Engineer: A tryptophan lies on a strand in the binding site of our target, a C-type lectin domain-containing protein from Panagrolaimus. The design facing it is a helical minibinder of 64 residues.

Target sequence: MKSTTTTVTKYPIYANCTHPFIYFEPTHSCYGNWNFTGPMDWTTGEAYCELYGAHLVSIHSYDKQRFLGAMVNIAHNGFWTGAFSNDGGKSWAWSDRTPWDYNPFYSGYPKLHASACGVVWTDGIADLGCNNKVQTICKKSL

Starting binder: GAQEKIEAFLARMRRLLADPNATSEELDDGMRDIFDFMNDYADYLTDAQSDELMSLHHRMYMAR

Modelled complex:
């Protein structure tokens, strides 16, 4: 079995994503250029991702949360996720309509009692008013 | 006005980040204060002010 150890490719193969999206093997997904549009409110950000056949990112595991935290560190800024609540934080959904099956919130969040959207930073998401302008990152699953 | 309060808040957050004696708890409090402020002032923030607040938040995380 050890004789099958392969040399790890230095970078993910970009052939799986159409430029300008970047392939990331651990999530088998393409991520869009998060700096080309400037900051947007949540609704505008989601609509922008949909123009490219994508959605604002969703989070379903700790590994995905860690990956997005690394993206925050590379970008030196947080991003809108697809997380939103229309009932004052009592229930949450993803804009890509995947199940809410993992708690992505950083400790002490959510805090708001009105309509709110989720912004990711290194250790998870926080709720922020959806009319705030925040950088976007789009995700397209392969 | 609102712009005076925004610039005073930005100045306060810049000073916190620049303070070599700031504790991890103070930086954590600053990070939370930034999001609270953004919620209160969202309608008045320019794109540049919004980007700076988000950048200060990240930089405080990295410094703590």
């Amino acid at each position: 079995m050890k004789s099958t150890t392969t040399t790890v490719t230095k970078y993910p193969i970009y052939a799986n994503c159409t430029h300008p999206f970047i392939y990331f093997e651990p999530t088998h997904s393409c991520y869009g250029n998060w700096n080309f549009t400037g900051p947007m409110d949540w609704t505008t950000g989601e609509a922008y991702c949909e123009l490219y056949g994508a959605h604002l990112v969703s989070i379903h595991s700790y590994d995905k949360q860690r990956f997005l935290g690394a993206m925050v560190n590379i970008a030196h800024n947080g991003f809108w996720t697809g997380a939103f609540s229309n009932d004052g934080g009592k229930s949450w959904a993803w804009s890509d309509r995947t199940p809410w099956d993992y708690n992505p919130f950083y400790s002490g969040y959510p805090k708001l009692h009105a309509s709110a959207c989720g912004v990711v930073w290194t250790d998870g998401i926080a709720d922020l008013g959806c009319n705030n302008k925040v950088q976007t990152i789009c995700k397209k699953s392969l | 006005g609102a712009q005076e309060k925004i610039e005073a808040f930005l100045a306060r957050m810049r000073r916190l980040l620049a303070d070599p004696n700031a504790t991890s708890e103070e930086l954590d409090d600053g990070m939370r204060d930034i999001f609270d402020f953004m919620n209160d002032y969202a309608d008045y923030l320019t794109d540049a002010q919004s980007d700076e607040l988000m950048s200060l938040h990240h930089r405080m995380y990295m410094a703590r």

Analyst: That is target Trp121, and the binder meets it and the surrounding loops with helices 2 and 3. Every structure and every effect on binding here comes from computation, not experiment.

Engineer: The first step is Met54→Ile + His58→Lys + Tyr61→Arg, on helix 3. Met54 rests on target Gly78 and Val134, and His58 on target Val72, Asn73 and His76. Tyr61 touches target Thr122 and hydrogen-bonds to Asp123. How does this change affinity?

Analyst: It is predicted to lower it sharply, with no reliable bound pose. Two new positive charges and the loss of the tyrosine may be responsible, but their effects cannot be separated.

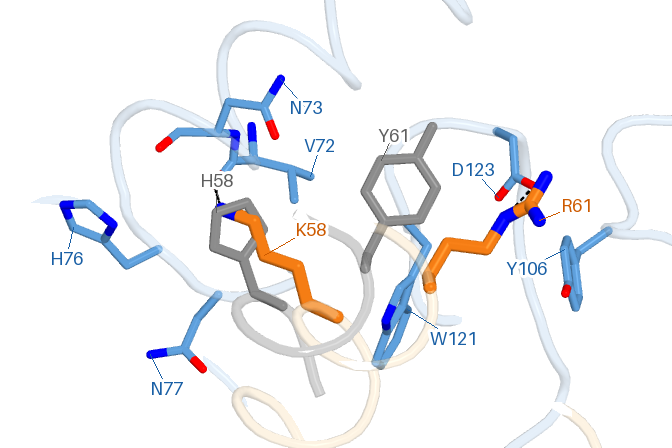
His58→Lys + Tyr61→Arg near target Asn73, His76 and Asp123, with old side chains gray, new ones orange and target residues blue. Each close-up shows one of several predicted models, with close polar atoms joined by dashes; the discussion ignores those that don't recur across predictions.

Engineer: Binder Phe35, on helix 2, covers target Val119, Trp121, Ala126 and Leu128, and binder His57 also touches Trp121. Is Phe35→Tyr + His57→Glu predicted to improve on the parent sequence, our best so far?

Analyst: No, it is predicted to be worse. Both residues keep their contacts, and Tyr35 adds a hydrogen bond to target Trp121, so the contacts do not explain the loss.

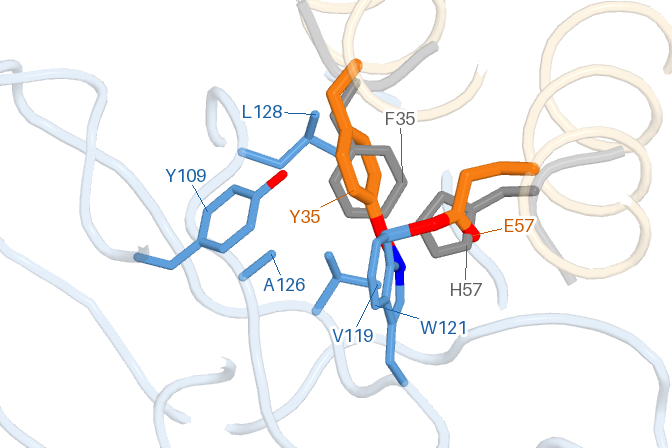
Phe35→Tyr + His57→Glu beside target Val119, Trp121, Ala126 and Leu128.

Engineer: On helix 2, Asn39 hydrogen-bonds to target Asn132 and the backbone of Gly129. What happens to binding with Asn39→Thr?

Analyst: Predicted binding deteriorates badly, and no convincing pose emerges. Threonine is shorter and lacks the amide, so it probably cannot bridge those two points on the loop.

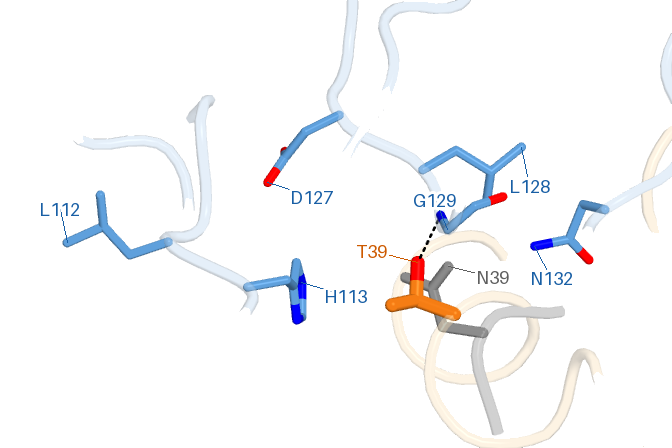
Asn39→Thr near target Leu128, Gly129 and Asn132.

Engineer: Phe35→Met + Asn39→Met + His57→Leu replaces that same asparagine and two rings that touch target Trp121. How does affinity change?

Analyst: It is expected to fall steeply, with no dependable placement of the binder. Methionine cannot reproduce the hydrogen bonds of Asn39, which may explain the loss, though the other mutations could contribute.

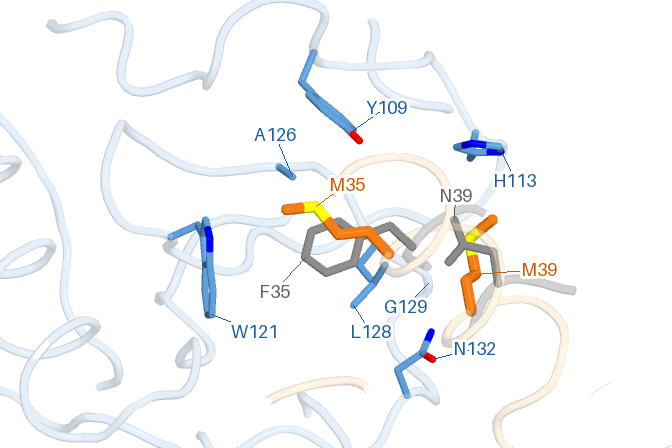
Phe35→Met + Asn39→Met with target Trp121, Leu128, Gly129 and Asn132.

Engineer: Ser50, on helix 3, sits against target Lys133. Is Ser50→Asp an improvement?

Analyst: No, the prediction is a large step backward, without a settled pose. An acid beside a lysine looks attractive, but the larger, charged group may have to shed water without reaching a good salt-bridge geometry.

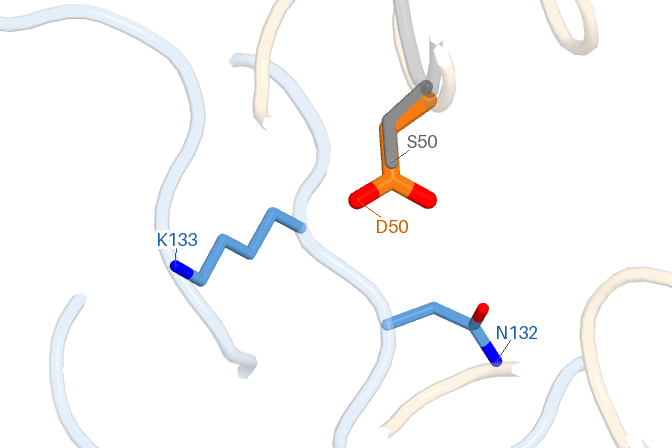
Ser50→Asp beside target Asn132 and Lys133.

Engineer: On helix 2, Met38 touches target Leu128 and Ala42 touches target Asn132. What happens with Met38→His + Ala42→Leu?

Analyst: Computed binding becomes much weaker, and the pose is uncertain. Histidine may suit target Leu128 poorly, or the bulkier residue at 42 may crowd the target loop.

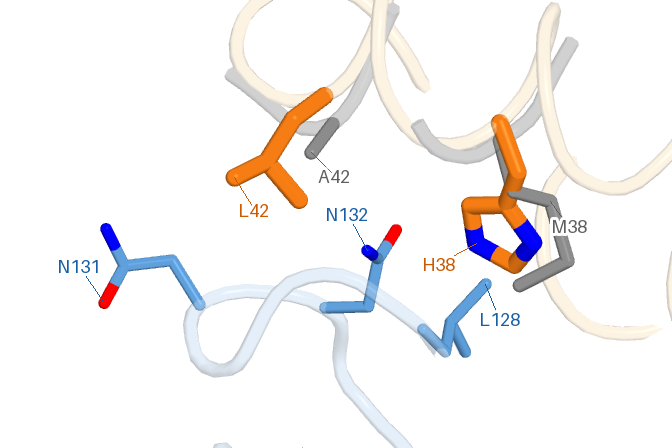
Met38→His + Ala42→Leu near target Leu128, Asn131 and Asn132.

Engineer: On helix 3, His58 lies against target Val72, Asn73 and His76, while Met62 only grazes Asn73. How does His58→Gln + Met62→Glu change affinity?

Analyst: It is predicted to raise it greatly, and this becomes the parent sequence. Gln58 hydrogen-bonds to target Asn73 and Thr122 while touching Val72, His76 and Asn77, and Glu62 hydrogen-bonds to target His76. Binder Asp51 gains a bond to target Asn77, and binder Ser55 and Arg59 engage His76. This wider polar network probably explains the gain, though neither mutation can take sole credit.

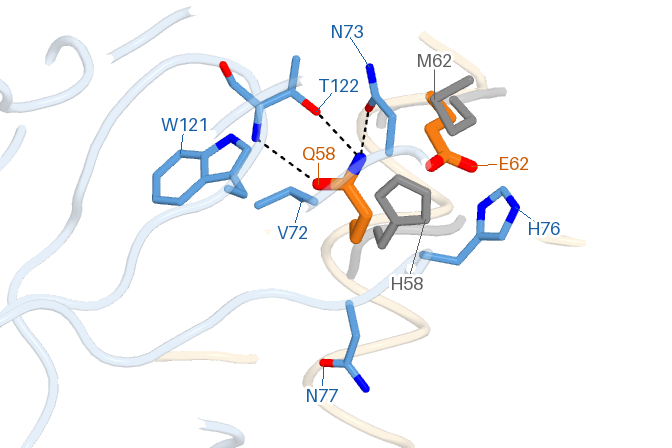
His58→Gln + Met62→Glu with target Asn73, His76, Asn77 and Thr122.

Engineer: Phe35→Tyr + Ala42→Ser + Gln58→Glu alters that glutamine, the ring over target Trp121 and Tyr109, and the alanine against target Asn131 and Asn132. Does it beat the parent sequence?

Analyst: No, it is predicted to be far worse, with no trustworthy pose. Glutamate lacks glutamine's hydrogen-bond donor, which could disrupt the network around position 58, but it is one of three suspects.

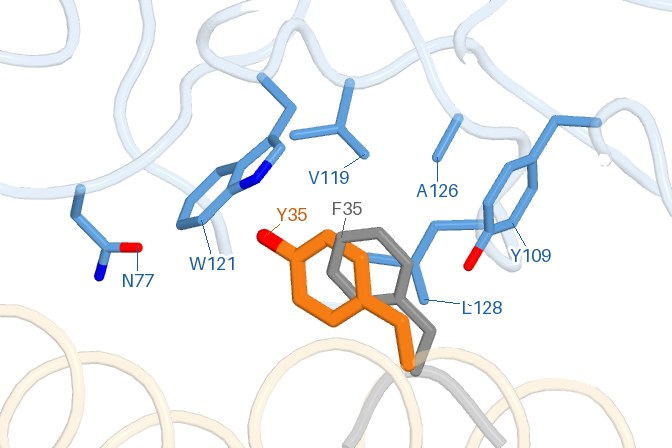
Phe35→Tyr among target Tyr109, Val119, Trp121 and Leu128.

Engineer: Asp47, on helix 3, touches target Pro39 and forms a salt bridge with target Lys133. What happens with Asp47→Tyr?

Analyst: Predicted binding stays about level, so the parent sequence keeps aspartate. Tyr47 lies against target Lys133, and that packing may make up for the lost salt bridge.

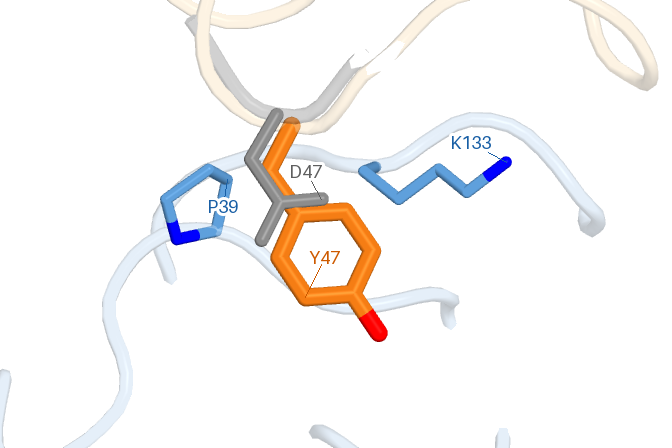
Asp47→Tyr beside target Pro39 and Lys133.

Engineer: Arg32, on helix 2, sits near the like charge of target Lys111, and binder Glu62 bonds to target His76. How does Arg32→Val + Glu62→Ile change affinity?

Analyst: Modelled affinity drops a long way. Neither new residue holds a steady contact. Binder Asp51 and Gln58 lose target Asn77 and binder Arg59 loses His76, despite gains at target Trp121 and Tyr106. Removing Glu62 may loosen the polar network.

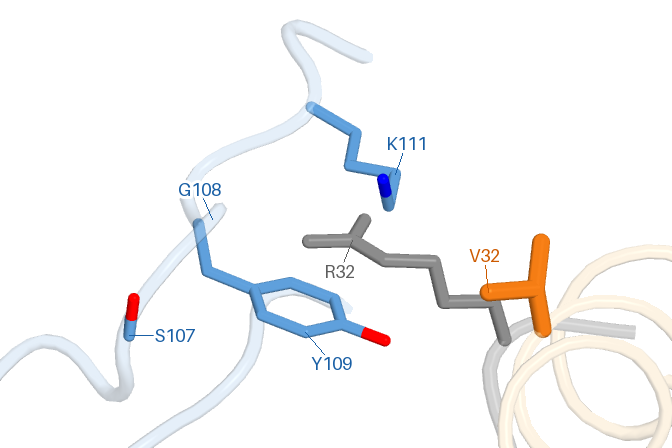
Arg32→Val near target Tyr109 and Lys111.

Engineer: Arg32→Thr + Asn39→Met removes the same charge near target Lys111, along with the amide that bonds to target Gly129 and Asn132. Is that an improvement?

Analyst: No, it is computed to be much worse, and no clear pose forms. The loss of Asn39 is the likelier cause, since replacing it alone with threonine has a similar effect.

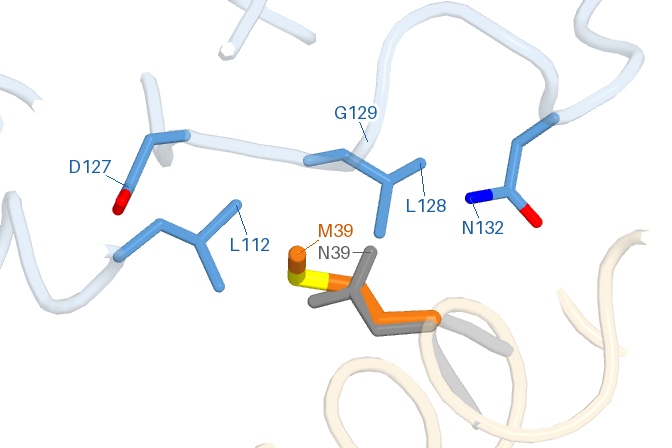
Asn39→Met near target Leu112, Gly129 and Asn132, with the variant laid onto the earlier design's pose.

Engineer: Binder Phe35 covers the patch around target Trp121, and Ser55, on helix 3, hydrogen-bonds to the backbone of target His76. What happens to binding with Phe35→Tyr + Ser55→Thr?

Analyst: It is predicted to weaken. Tyr35 loses target Tyr109 and Val119, Thr55 bonds to target Asn77 instead of His76, and binder Tyr61 loses packing on target Trp121 and Asp123. The added bulk may nudge the helices out of position.

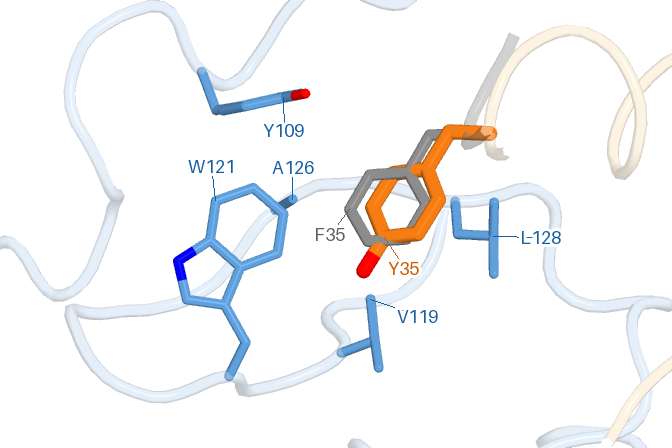
Phe35→Tyr with target Tyr109, Val119, Trp121, Ala126 and Leu128.

Engineer: Binder Arg32, His57 and Arg59 neighbor target Lys111, Trp121 and His76, respectively. How does Arg32→Asn + His57→Met + Arg59→Ser change affinity?

Analyst: It is expected to lower it severely. Asn32 only brushes target Tyr109 and Lys111, Met57 stays on Trp121, and Ser59 hydrogen-bonds to His76. Binder Phe35 trades target Val119, Trp121 and Ala126 for Leu112, suggesting an unhelpful shift of helix 2.

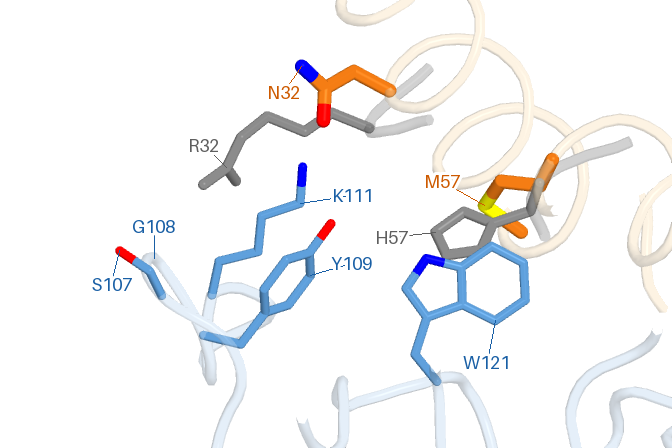
Arg32→Asn + His57→Met near target Tyr109, Lys111 and Trp121.

Engineer: Binder Asp43 hydrogen-bonds to target Asn131, Ser55 bonds to the backbone of target His76, and Arg59 leans on that histidine. Is Asp43→Glu + Ser55→Asp + Arg59→Lys an improvement on the parent sequence?

Analyst: No, the prediction is far worse, with no secure pose. Charged aspartate cannot donate a hydrogen bond as serine can, which may matter beside the backbone of target His76. The two conservative swaps also alter reach.

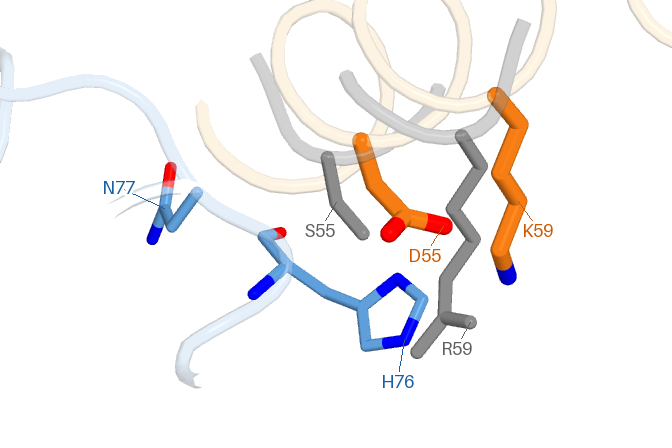
Ser55→Asp + Arg59→Lys beside target His76 and Asn77.

Engineer: Binder Phe35 touches target Tyr109, Val119, Trp121, Ala126 and Leu128. What happens with Phe35→Glu alone?

Analyst: Predicted binding improves, and the mutation joins the parent sequence. Glu35 hydrogen-bonds to target Tyr109 and forms a salt bridge with Lys111, while binder Met54 and Gln58 pick up target Trp121. The acid seems to exploit the polar edge of the patch while helix 3 keeps the tryptophan covered.

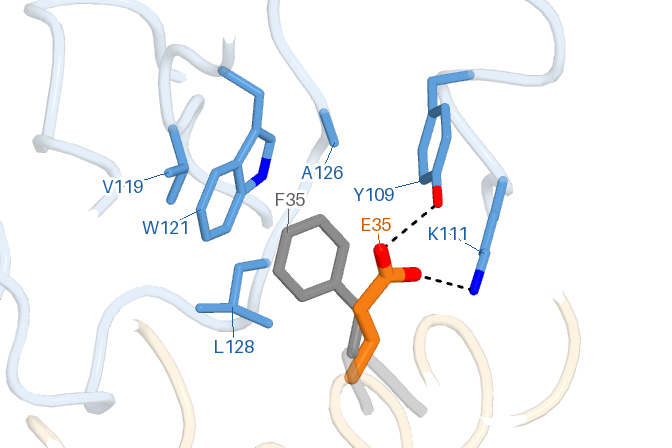
Phe35→Glu with target Tyr109, Lys111 and Trp121.

Engineer: Binder Arg32 now hardly reaches target Lys111, His57 rests on target Trp121, and Met60 has no steady contact. How does Arg32→Pro + His57→Arg + Met60→Leu change affinity?

Analyst: It is predicted to raise it, and all three are carried forward. Arg57 lies on target Trp121, Pro32 only skims Lys111, and Leu60 makes no lasting contact. Binder Glu35 gains target Leu128. Arginine could form a cation–π interaction with the tryptophan, or proline could reshape helix 2, but neither effect is isolated.

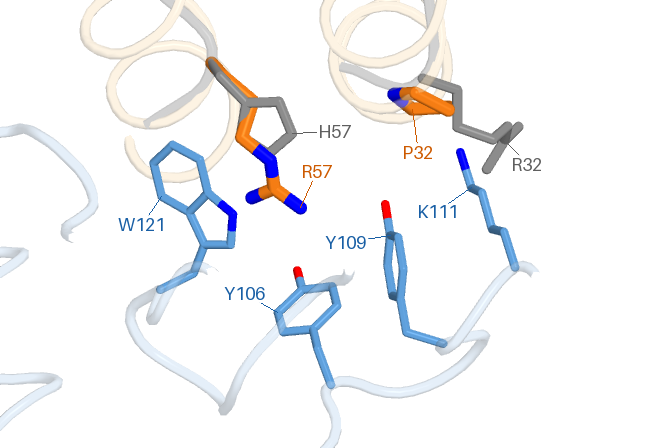
His57→Arg + Arg32→Pro near target Tyr109, Lys111 and Trp121.

Engineer: Binder Ala42 touches target Asn132, and Glu62 bonds to target His76. Does Ala42→Lys + Glu62→Asn improve on the parent sequence?

Analyst: No, it is a large predicted setback. Lys42 moves onto target Asn131, and Asn62 merely grazes target Asn73. Binder Asp43 and Asp51 lose their bonds to target Asn131 and Asn77. Lysine may crowd the loop, and asparagine may be too short to reach His76.

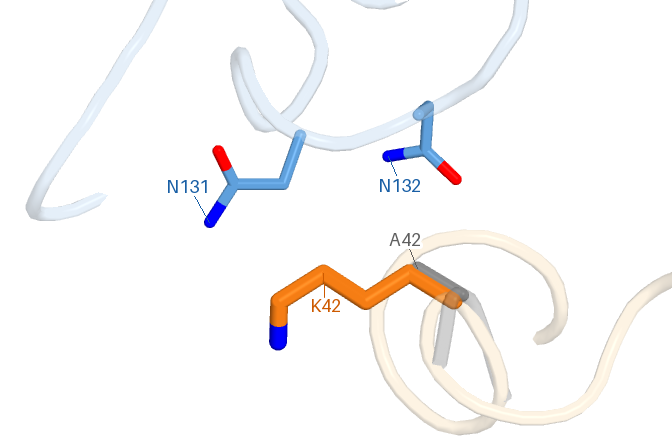
Ala42→Lys beside target Asn131 and Asn132.

Engineer: Binder Asp51 hydrogen-bonds to target Asn77 and Gln135, and Tyr61 to target Asp123. What happens with Asp51→Leu + Tyr61→Phe?

Analyst: Computed binding deteriorates greatly. Leu51 lands on target Leu128 and Phe61 scarcely meets target Asn73, suggesting a displaced binder. Both mutations remove hydrogen-bonding groups that probably hold helix 3 in register.

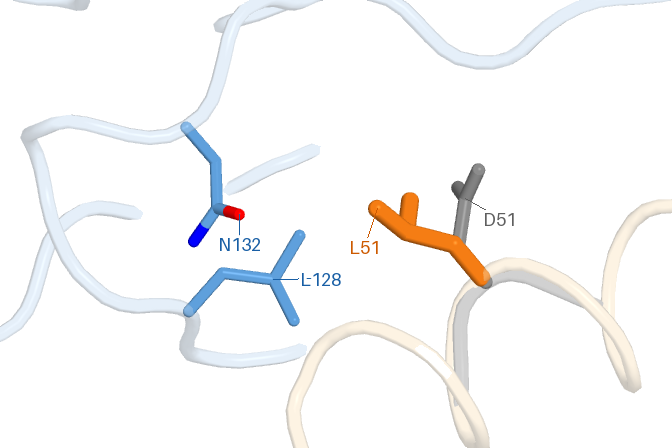
Asp51→Leu near target Leu128 and Asn132, with the old binder laid onto the new pose.

Engineer: Which design is best overall?

Analyst: The one carrying Arg32→Pro + Phe35→Glu + His57→Arg + His58→Gln + Met60→Leu + Met62→Glu. It is predicted to bind far better than the start, with a confidently modelled interface.

Final binder: GAQEKIEAFLARMRRLLADPNATSEELDDGMPDIEDFMNDYADYLTDAQSDELMSLRQRLYEAR

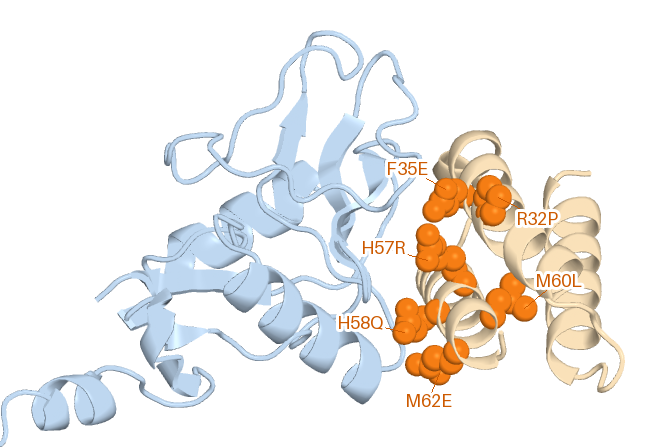
The whole final complex, with the target pale blue, the binder pale orange and side chains that differ from the start as orange spheres.

Engineer: What does this target want from a binder?

Analyst: The predictions favor a covered target Trp121 surrounded by well-matched polar contacts. Binder Met54, Arg57 and Gln58 supply the cover. On helix 2, the predictions favor glutamate at 35 for target Tyr109 and Lys111, asparagine at 39 for target Gly129 and Asn132, and probably alanine at 42. On helix 3, they favor an amide at 58, acids at 51 and 62, and hydroxyls at 55 and 61, which bond to target residues including Asn73, His76, Asn77 and Asp123. Position 47 tolerates tyrosine.

The clearest things to avoid are threonine at 39 and aspartate at 50, each predicted to be very costly alone. Tyrosine at 35, bulk at 42 and removal of the hydrogen-bonding groups at 51, 61 or 62 also accompany predicted losses, but only alongside other mutations, so those warnings are less certain.